Biochemist: A tryptophan stands out at this site, on a helix beside a tyrosine and an arginine. It belongs to the molybdate transport system regulatory protein of Desulfobaculum bizertense.

The target sequence is: MGLPPLKVKLKVWLETGGEMAFGLGSASLLKEIDQNGSLAAAARELGMSYRAAWGRIKDIEAALGEKLLEKKGGNKSGYRLSPLGRKMLVAYTEWEEQVHAAALRLAREKFPVPVD

The starting 94-residue minibinder is: DSLEELANSSENGLDLTDGVLHSDYWDGLDEFIKKAEYVRADGTKVPFSSFTKDQRVAVVNRYFDDLLAEGADEDEVDEARAAELAAIDRYDAQ

The predicted pose of the binder on its target:
Amino acid sequence: MGLPPLKVKLKVWLETGGEMAFGLGSASLLKEIDQNGSLAAAARELGMSYRAAWGRIKDIEAALGEKLLEKKGGNKSGYRLSPLGRKMLVAYTEWEEQVHAAALRLAREKFPVPVD
Amino acid sequence: DSLEELANSSENGLDLTDGVLHSDYWDGLDEFIKKAEYVRADGTKVPFSSFTKDQRVAVVNRYFDDLLAEGADEDEVDEARAAELAAIDRYDAQ
């Protein structure tokens, strides 16, 4: 009778040189840094060690050739997103949303069962 | 000086001044201590779990000193260093 519809799930990411450069985990880390103003706090929210979070940021920066974080000014501790870091977060968020919407539209066309 | 600490901790004849811990996205510090690998300049991998306590402390302190030299935030580094050293204590107590 009223079975729940099938769900579209996706993972999308960007690579360079055969290595992952920017994906959901990267975007989640940047979002948490933006919300907390702190890499340490973002790492705690995501269940990562600080070493792991720092390394991930450095790997992304190396892949892109530009900094993603800036230290807060004055005597404040912590970080904010650089202009590139914010642009990457926004771009990934919008890209992922639009890819999901397109995938859903196509799934409804191709599959003979309800899909949401 | 973290290099001096590392040199003083070479109890097993291992030269630990030329390598770094392999960076991974672990779910927590206890998993990191168990699974991390120290990668020497020549590519040789040594399990972090095979180090003595003094060697683990020296490698951790060197890492965080290097982060400070790269411009990392002191307060966040101090907190993270303390957490990793505490994880070493927990691991070595078992």

Structural biologist: Every structure and binding effect here is computed, not measured. Swaps are always in the binder, and the residues they touch are the target's. Each mutant is built on and compared with the reference, the best design so far.

Biochemist: What does Tyr25→Val + Trp26→Phe + Leu29→Ser + Tyr63→Arg do?

Structural biologist: In the binder's loop, Tyr25 has no stable contact, Trp26 grazes the stretch around Gly47, and Leu29 rests on Ser49. Helical Tyr63 meets Arg51. The mutant is predicted to bind far better and becomes the reference. The pose shifts: Val25 and Phe26 form backbone hydrogen bonds with Ser49 and Gly47 respectively, Phe26 lies against Arg44, and binder Asp27 bonds to Tyr50's backbone. Ser29 lets go, while Arg63 still meets Arg51. A better-seated loop probably helps, though no swap is isolated.

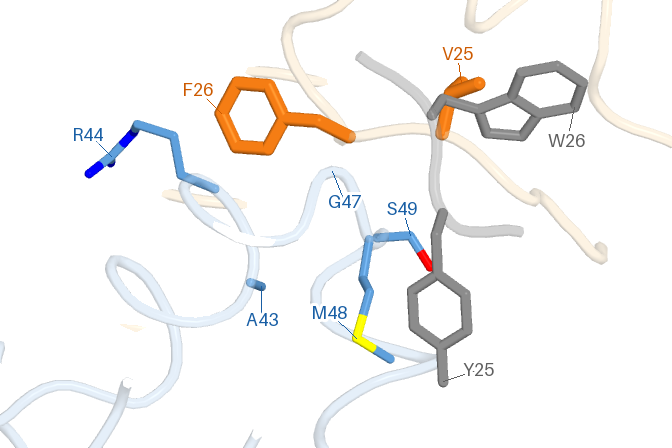
Trp26→Phe and Tyr25→Val near target Arg44, Gly47 and Ser49, with old side chains gray, new ones orange and target residues blue. These views use one predicted model apiece and draw its polar contacts as dashes; some don't hold up in repeat predictions, and the text doesn't count them.

Biochemist: And Arg63→Lys + Leu67→Phe + Ala80→Leu?

Structural biologist: Arg63 touches Arg51, Leu67 spans Tyr50, Arg51 and Trp54, and Ala80 meets Tyr50. This comes out behind in the prediction. Phe67 keeps those partners and Leu80 adds Ala40, but Lys63 hardly reaches Arg51 and binder Phe26 leaves Gly47, losses that may outweigh the added packing.

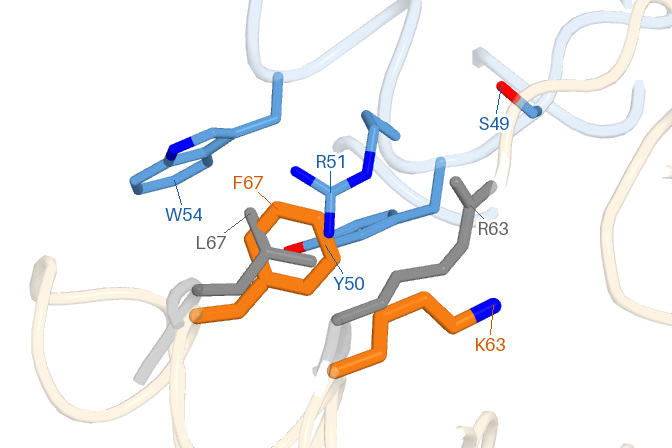
Leu67→Phe and Arg63→Lys beside target Tyr50, Arg51 and Trp54.

Biochemist: What about Val25→Pro + Glu76→Arg + Glu79→Arg + Ala80→Leu?

Structural biologist: Val25 bonds to Ser49 and Ala80 touches Tyr50. On the same helix as Ala80, Glu79 pairs with Arg44, while Glu76 hydrogen-bonds to Ser38, Tyr50 and the backbone of Leu39 and Ala40. The mutant is a far poorer predicted binder, with no reliable placement. Arginine probably suits neither those backbone NH groups nor positive Arg44.

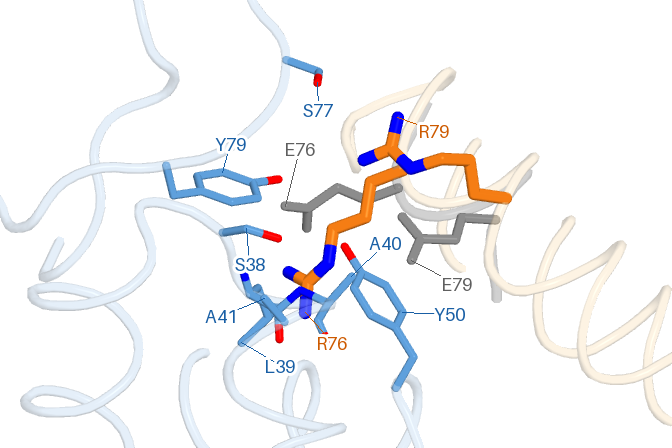
Glu76→Arg and Glu79→Arg overlaid on the earlier pose near target Ser38, Leu39 and Ala40.

Biochemist: Asp27→Ser + Asp73→Asn + Asp75→Glu + Glu76→Leu?

Structural biologist: Asp27 contacts Ser49 and Tyr50, Asp73 and Asp75 lean on Ser77, and Glu76 sits by Ser38. The set is predicted to be strongly deleterious, leaving the pose uncertain. Leucine cannot accept Glu76's hydrogen bonds, one plausible cause.

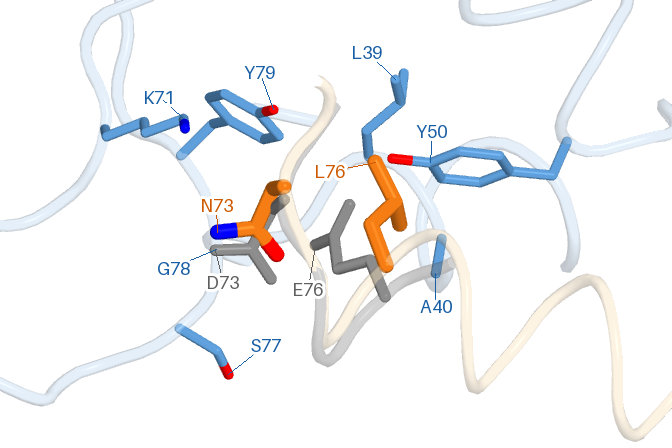
Glu76→Leu and Asp73→Asn overlaid on the earlier pose near target Leu39, Ala40 and Tyr79.

Biochemist: How does Phe26→Val + Asp27→Thr + Arg63→Glu + Ala72→Leu fare?

Structural biologist: Phe26 covers Arg44 and Gly47, Asp27 holds Tyr50's backbone, Arg63 meets Arg51, and Ala72 touches Trp54. It falls far behind in the prediction. Glu63 gains a salt bridge to Arg51 and Leu72 reaches Tyr50, but Val26 loses Gly47 and Thr27 keeps only the backbone bond. The new charge pair apparently cannot offset a looser loop.

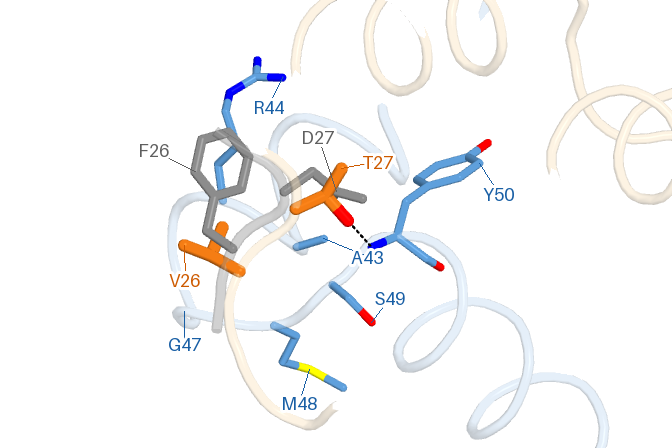
Phe26→Val and Asp27→Thr near target Arg44, Gly47 and Tyr50.

Biochemist: Take Val25→Leu + Phe26→Thr + Ala41→Glu.

Structural biologist: Val25 bonds to Ser49, Phe26 to Gly47, and Ala41 has no steady partner. Predicted binding is much worse. Leu25 keeps its bond and Glu41 stays uninvolved, but Thr26 retains only Arg44, suggesting that the ring helps seat the loop.

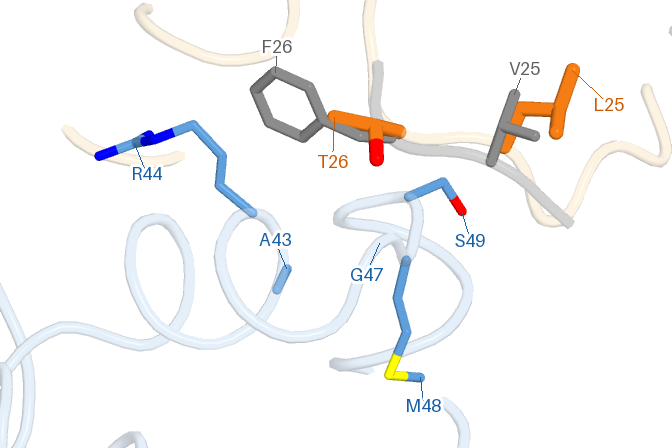
Phe26→Thr and Val25→Leu near target Arg44, Gly47 and Ser49.

Biochemist: Then Val25→Gly + Phe26→Asp + Glu70→Gln?

Structural biologist: The loop pair holds Ser49 and Gly47, while Glu70 salt-bridges Arg51 and hydrogen-bonds to Trp54. This is a much poorer predicted binder. Gly25 detaches, Asp26 moves to Ser49 and Arg51, and binder Asp27 loses its backbone bond. Gln70 keeps only Trp54, and binder Arg63 sits close to like-charged Arg51. Loop rearrangement and repulsion may both contribute.

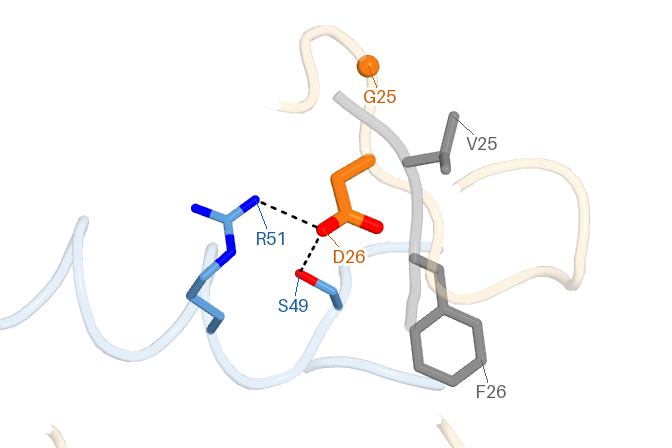
Phe26→Asp and Val25→Gly beside target Ser49 and Arg51, with the old binder overlaid.

Biochemist: What of Asp27→Pro + Leu67→Val + Glu70→Asp + Glu76→Lys?

Structural biologist: Asp27 and Leu67 both touch Tyr50, Glu70 reaches Arg51 and Trp54, and Glu76 bonds around Ser38. The mutant is predicted to bind far worse, without a trustworthy pose. Lysine offers donors where acceptors seem needed, and the shorter Val67 and Asp70 may not reach.

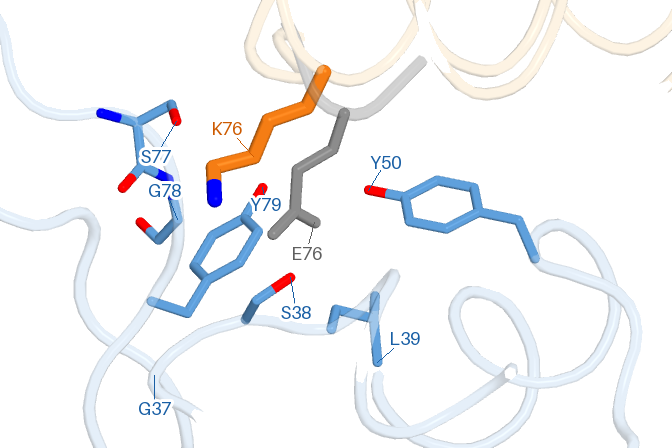
Glu76→Lys overlaid on the earlier pose near target Ser38, Leu39 and Tyr50.

Biochemist: Asp24→Val + Asp27→Glu + Arg63→Lys + Ala72→Val?

Structural biologist: Asp24 skims Gly47, Asp27 contacts Ser49 and Tyr50, Arg63 meets Arg51, and Ala72 meets Trp54. It comes out far behind in the prediction. Val24 remains marginal, Glu27 preserves its contacts, and Lys63 again scarcely touches Arg51. Val72 adds Tyr50, but binder Gly71 loses its bond to Lys71, so extra bulk may displace that loop.

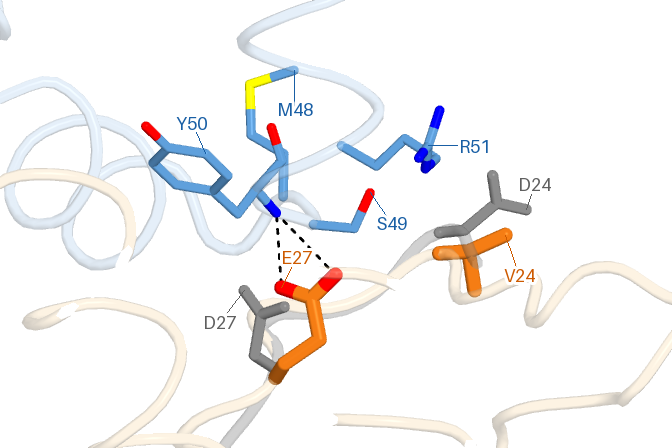
Asp27→Glu and Asp24→Val near target Met48, Ser49 and Tyr50.

Biochemist: How about Ser23→Ile + Phe26→Thr + Asp27→Asn + Arg63→Tyr?

Structural biologist: Ser23 brushes Ser49 and Ala52, Phe26 and Asp27 hold Gly47 and Tyr50, and Arg63 meets Arg51. Together the swaps are predicted to be highly deleterious, and no dependable pose emerges. Losing the loop's ring and charge together may unseat it.

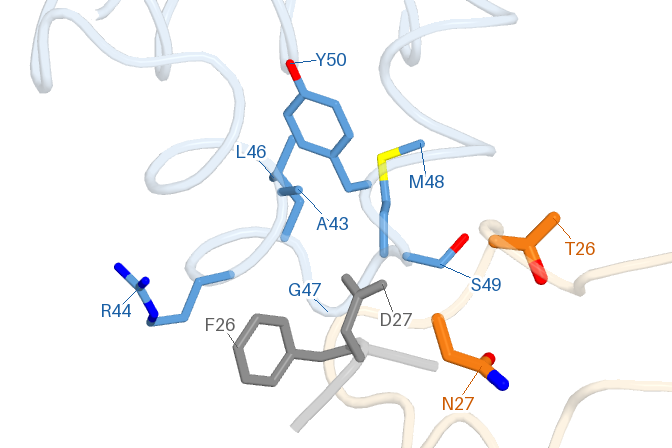
Phe26→Thr and Asp27→Asn overlaid on the earlier pose near target Arg44, Gly47 and Ser49.

Biochemist: And Leu3→Ala + Phe26→Asp + Ala80→Leu?

Structural biologist: Leu3 makes no lasting contact, Phe26 lies on Arg44 and Gly47, and Ala80 on Tyr50. This is a poorer predicted binder. Ala3 stays uninvolved and Leu80 keeps Tyr50. Asp26 takes over the bond to Tyr50's backbone from binder Asp27, and binder Val25 releases Ser49, suggesting a loop out of register.

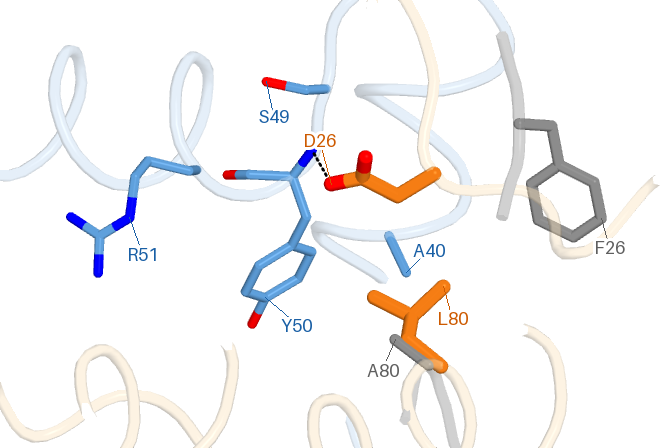
Phe26→Asp and Ala80→Leu near target Ala40, Ser49 and Tyr50, with the old binder overlaid.

Biochemist: Consider Val25→Gly + Glu31→Val + Arg63→Tyr.

Structural biologist: Val25 bonds to Ser49, Glu31 has no regular partner, and Arg63 rests against Arg51. Predicted binding is far worse, and the placement is unresolved. Glycine may make the loop too flexible, though restoring Tyr63 could also matter.

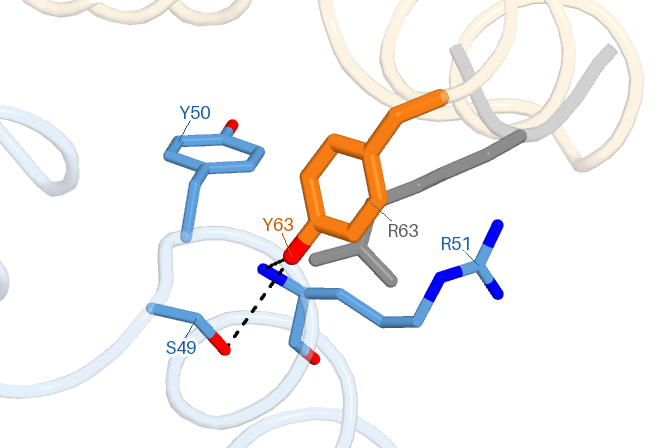
Arg63→Tyr beside target Ser49, Tyr50 and Arg51.

Biochemist: What happens with Phe26→His + Phe64→Met + Leu67→Ser + Ala72→Phe?

Structural biologist: Phe26 covers Arg44 and Gly47, while Phe64, Leu67 and Ala72 pack around Tyr50 and Trp54. The mutant lands far behind in the prediction, with no convincing pose. Ser67 probably removes nonpolar cover from those rings, and Phe72 may crowd them.

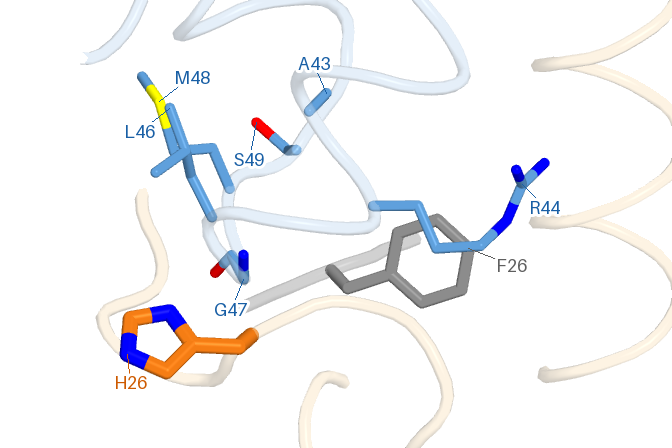
Phe26→His overlaid on the earlier pose near target Arg44, Gly47 and Met48.

Biochemist: Arg63→Glu + Ala72→Ser + Glu76→Ser + Glu79→Lys?

Structural biologist: Their partners include Arg51, Trp54, Ser38 and Arg44, respectively. The mutant is predicted to bind much worse and cannot be placed reliably. Ser76 is probably too short for the glutamate's bonds, and Lys79 would face a like charge.

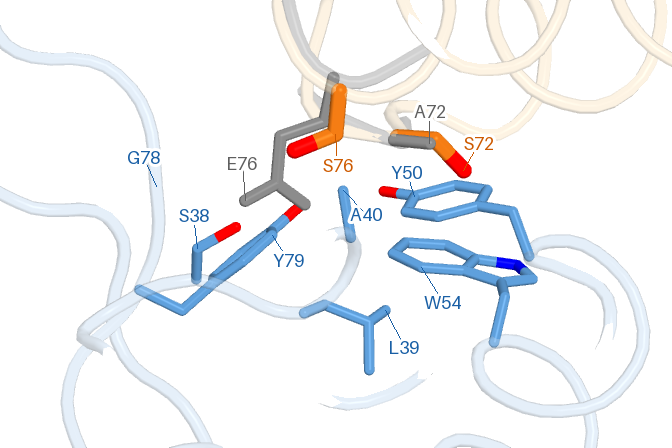
Glu76→Ser and Ala72→Ser overlaid on the earlier pose near target Ser38, Ala40 and Trp54.

Biochemist: What about Leu67→Tyr + Ala83→Trp + Asp92→Asn?

Structural biologist: Leu67 spans Tyr50, Arg51 and Trp54, while Ala83 and Asp92 lack steady partners. This is predicted to be beneficial and becomes the reference. Tyr67 keeps those neighbors, Trp83 reaches Ala40 and Arg44, and Asn92 stays uninvolved. Binder Ser23 gains a bond to Ser49, although binder Glu70 loses its salt bridge and Glu76 its bond to Tyr50. Broader aromatic packing probably helps, but the credit cannot be divided.

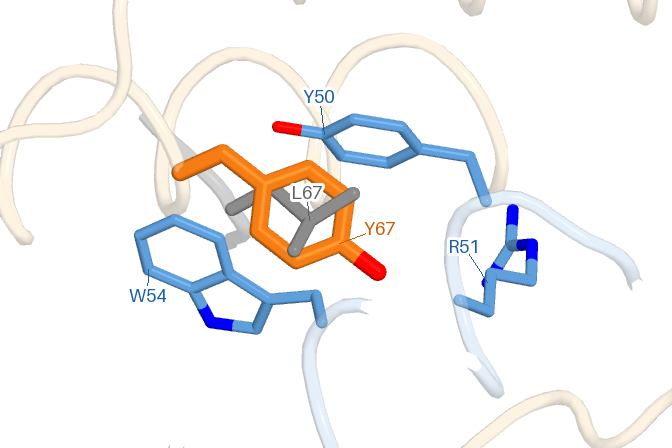
Leu67→Tyr against target Tyr50, Arg51 and Trp54.

Biochemist: And Asp24→Val + Asp27→Asn + Glu84→Leu?

Structural biologist: Asp24 grazes Gly47 and Met48, Asp27 bonds to Tyr50's backbone, and Glu84 here pairs with Arg51. It is a far poorer predicted binder, with an uncertain pose. Removing these negative charges may be costly against an arginine-bearing surface.

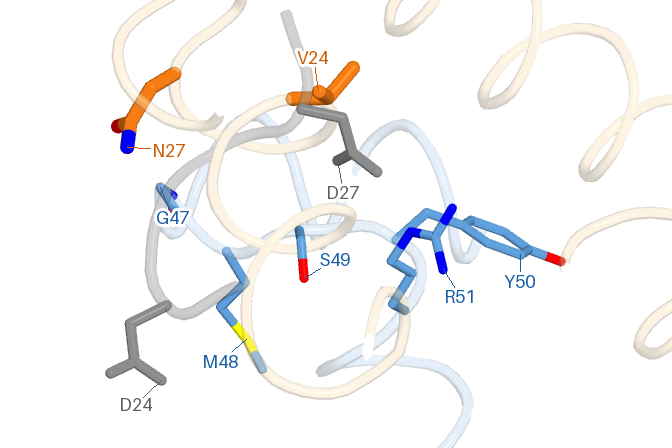
Asp27→Asn and Asp24→Val overlaid on the earlier pose near target Gly47, Ser49 and Tyr50.

Biochemist: Ser23→His + Gly71→Gln + Val77→Trp?

Structural biologist: Ser23 and Gly71 bond through their backbones to Ser49 and Lys71, and Val77 only brushes Tyr50. The prediction puts this far behind, without a credible pose. Glutamine may strain a turn suited to glycine, or tryptophan may not fit.

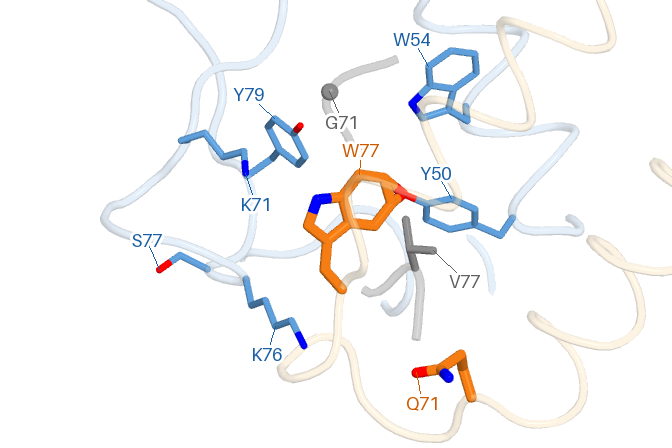
Val77→Trp and Gly71→Gln near target Tyr50, Trp54 and Lys71.

Biochemist: Which design is best overall?

Structural biologist: The one carrying Tyr25→Val + Trp26→Phe + Leu29→Ser + Tyr63→Arg + Leu67→Tyr + Ala83→Trp + Asp92→Asn. It is predicted to bind far better than the start, with a confidently modelled interface.

Its sequence is: DSLEELANSSENGLDLTDGVLHSDVFDGSDEFIKKAEYVRADGTKVPFSSFTKDQRVAVVNRRFDDYLAEGADEDEVDEARAWELAAIDRYNAQ

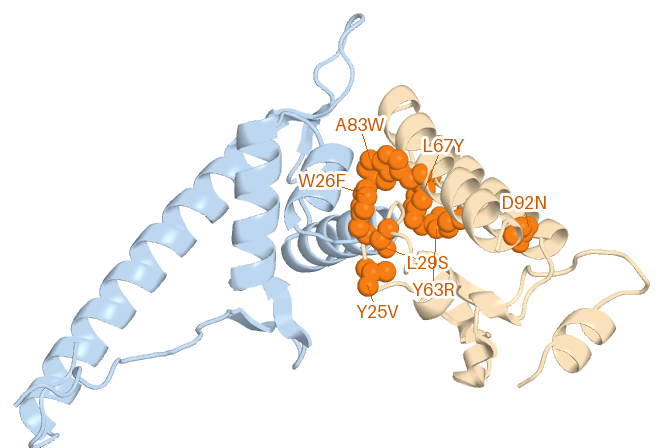
The final complex, with the target pale blue, the binder pale orange and side chains differing from the start as orange spheres.

Biochemist: So what does this target want?

Structural biologist: Since the swaps come in groups, individual roles remain inferences. The predictions favor a binder loop that hydrogen-bonds along the target backbone from Gly47 to Tyr50, using Val25, aromatic Phe26 and acidic Asp27. They favor binder Tyr67 over target Tyr50, Arg51 and Trp54, with Arg63 alongside and small residues at 71, 72 and 80. On the binder's last helix, they favor Glu76 accepting hydrogen bonds from target Ser38, Leu39 and Ala40, Trp83 against Ala40 and Arg44, and Glu79 and Glu84 pairing with Arg44 and Arg51. They disfavor mutants with glycine or proline at binder position 25, small or polar residues at 26, positive charge at 79, or any of the replacements tried for Asp27 and Glu76.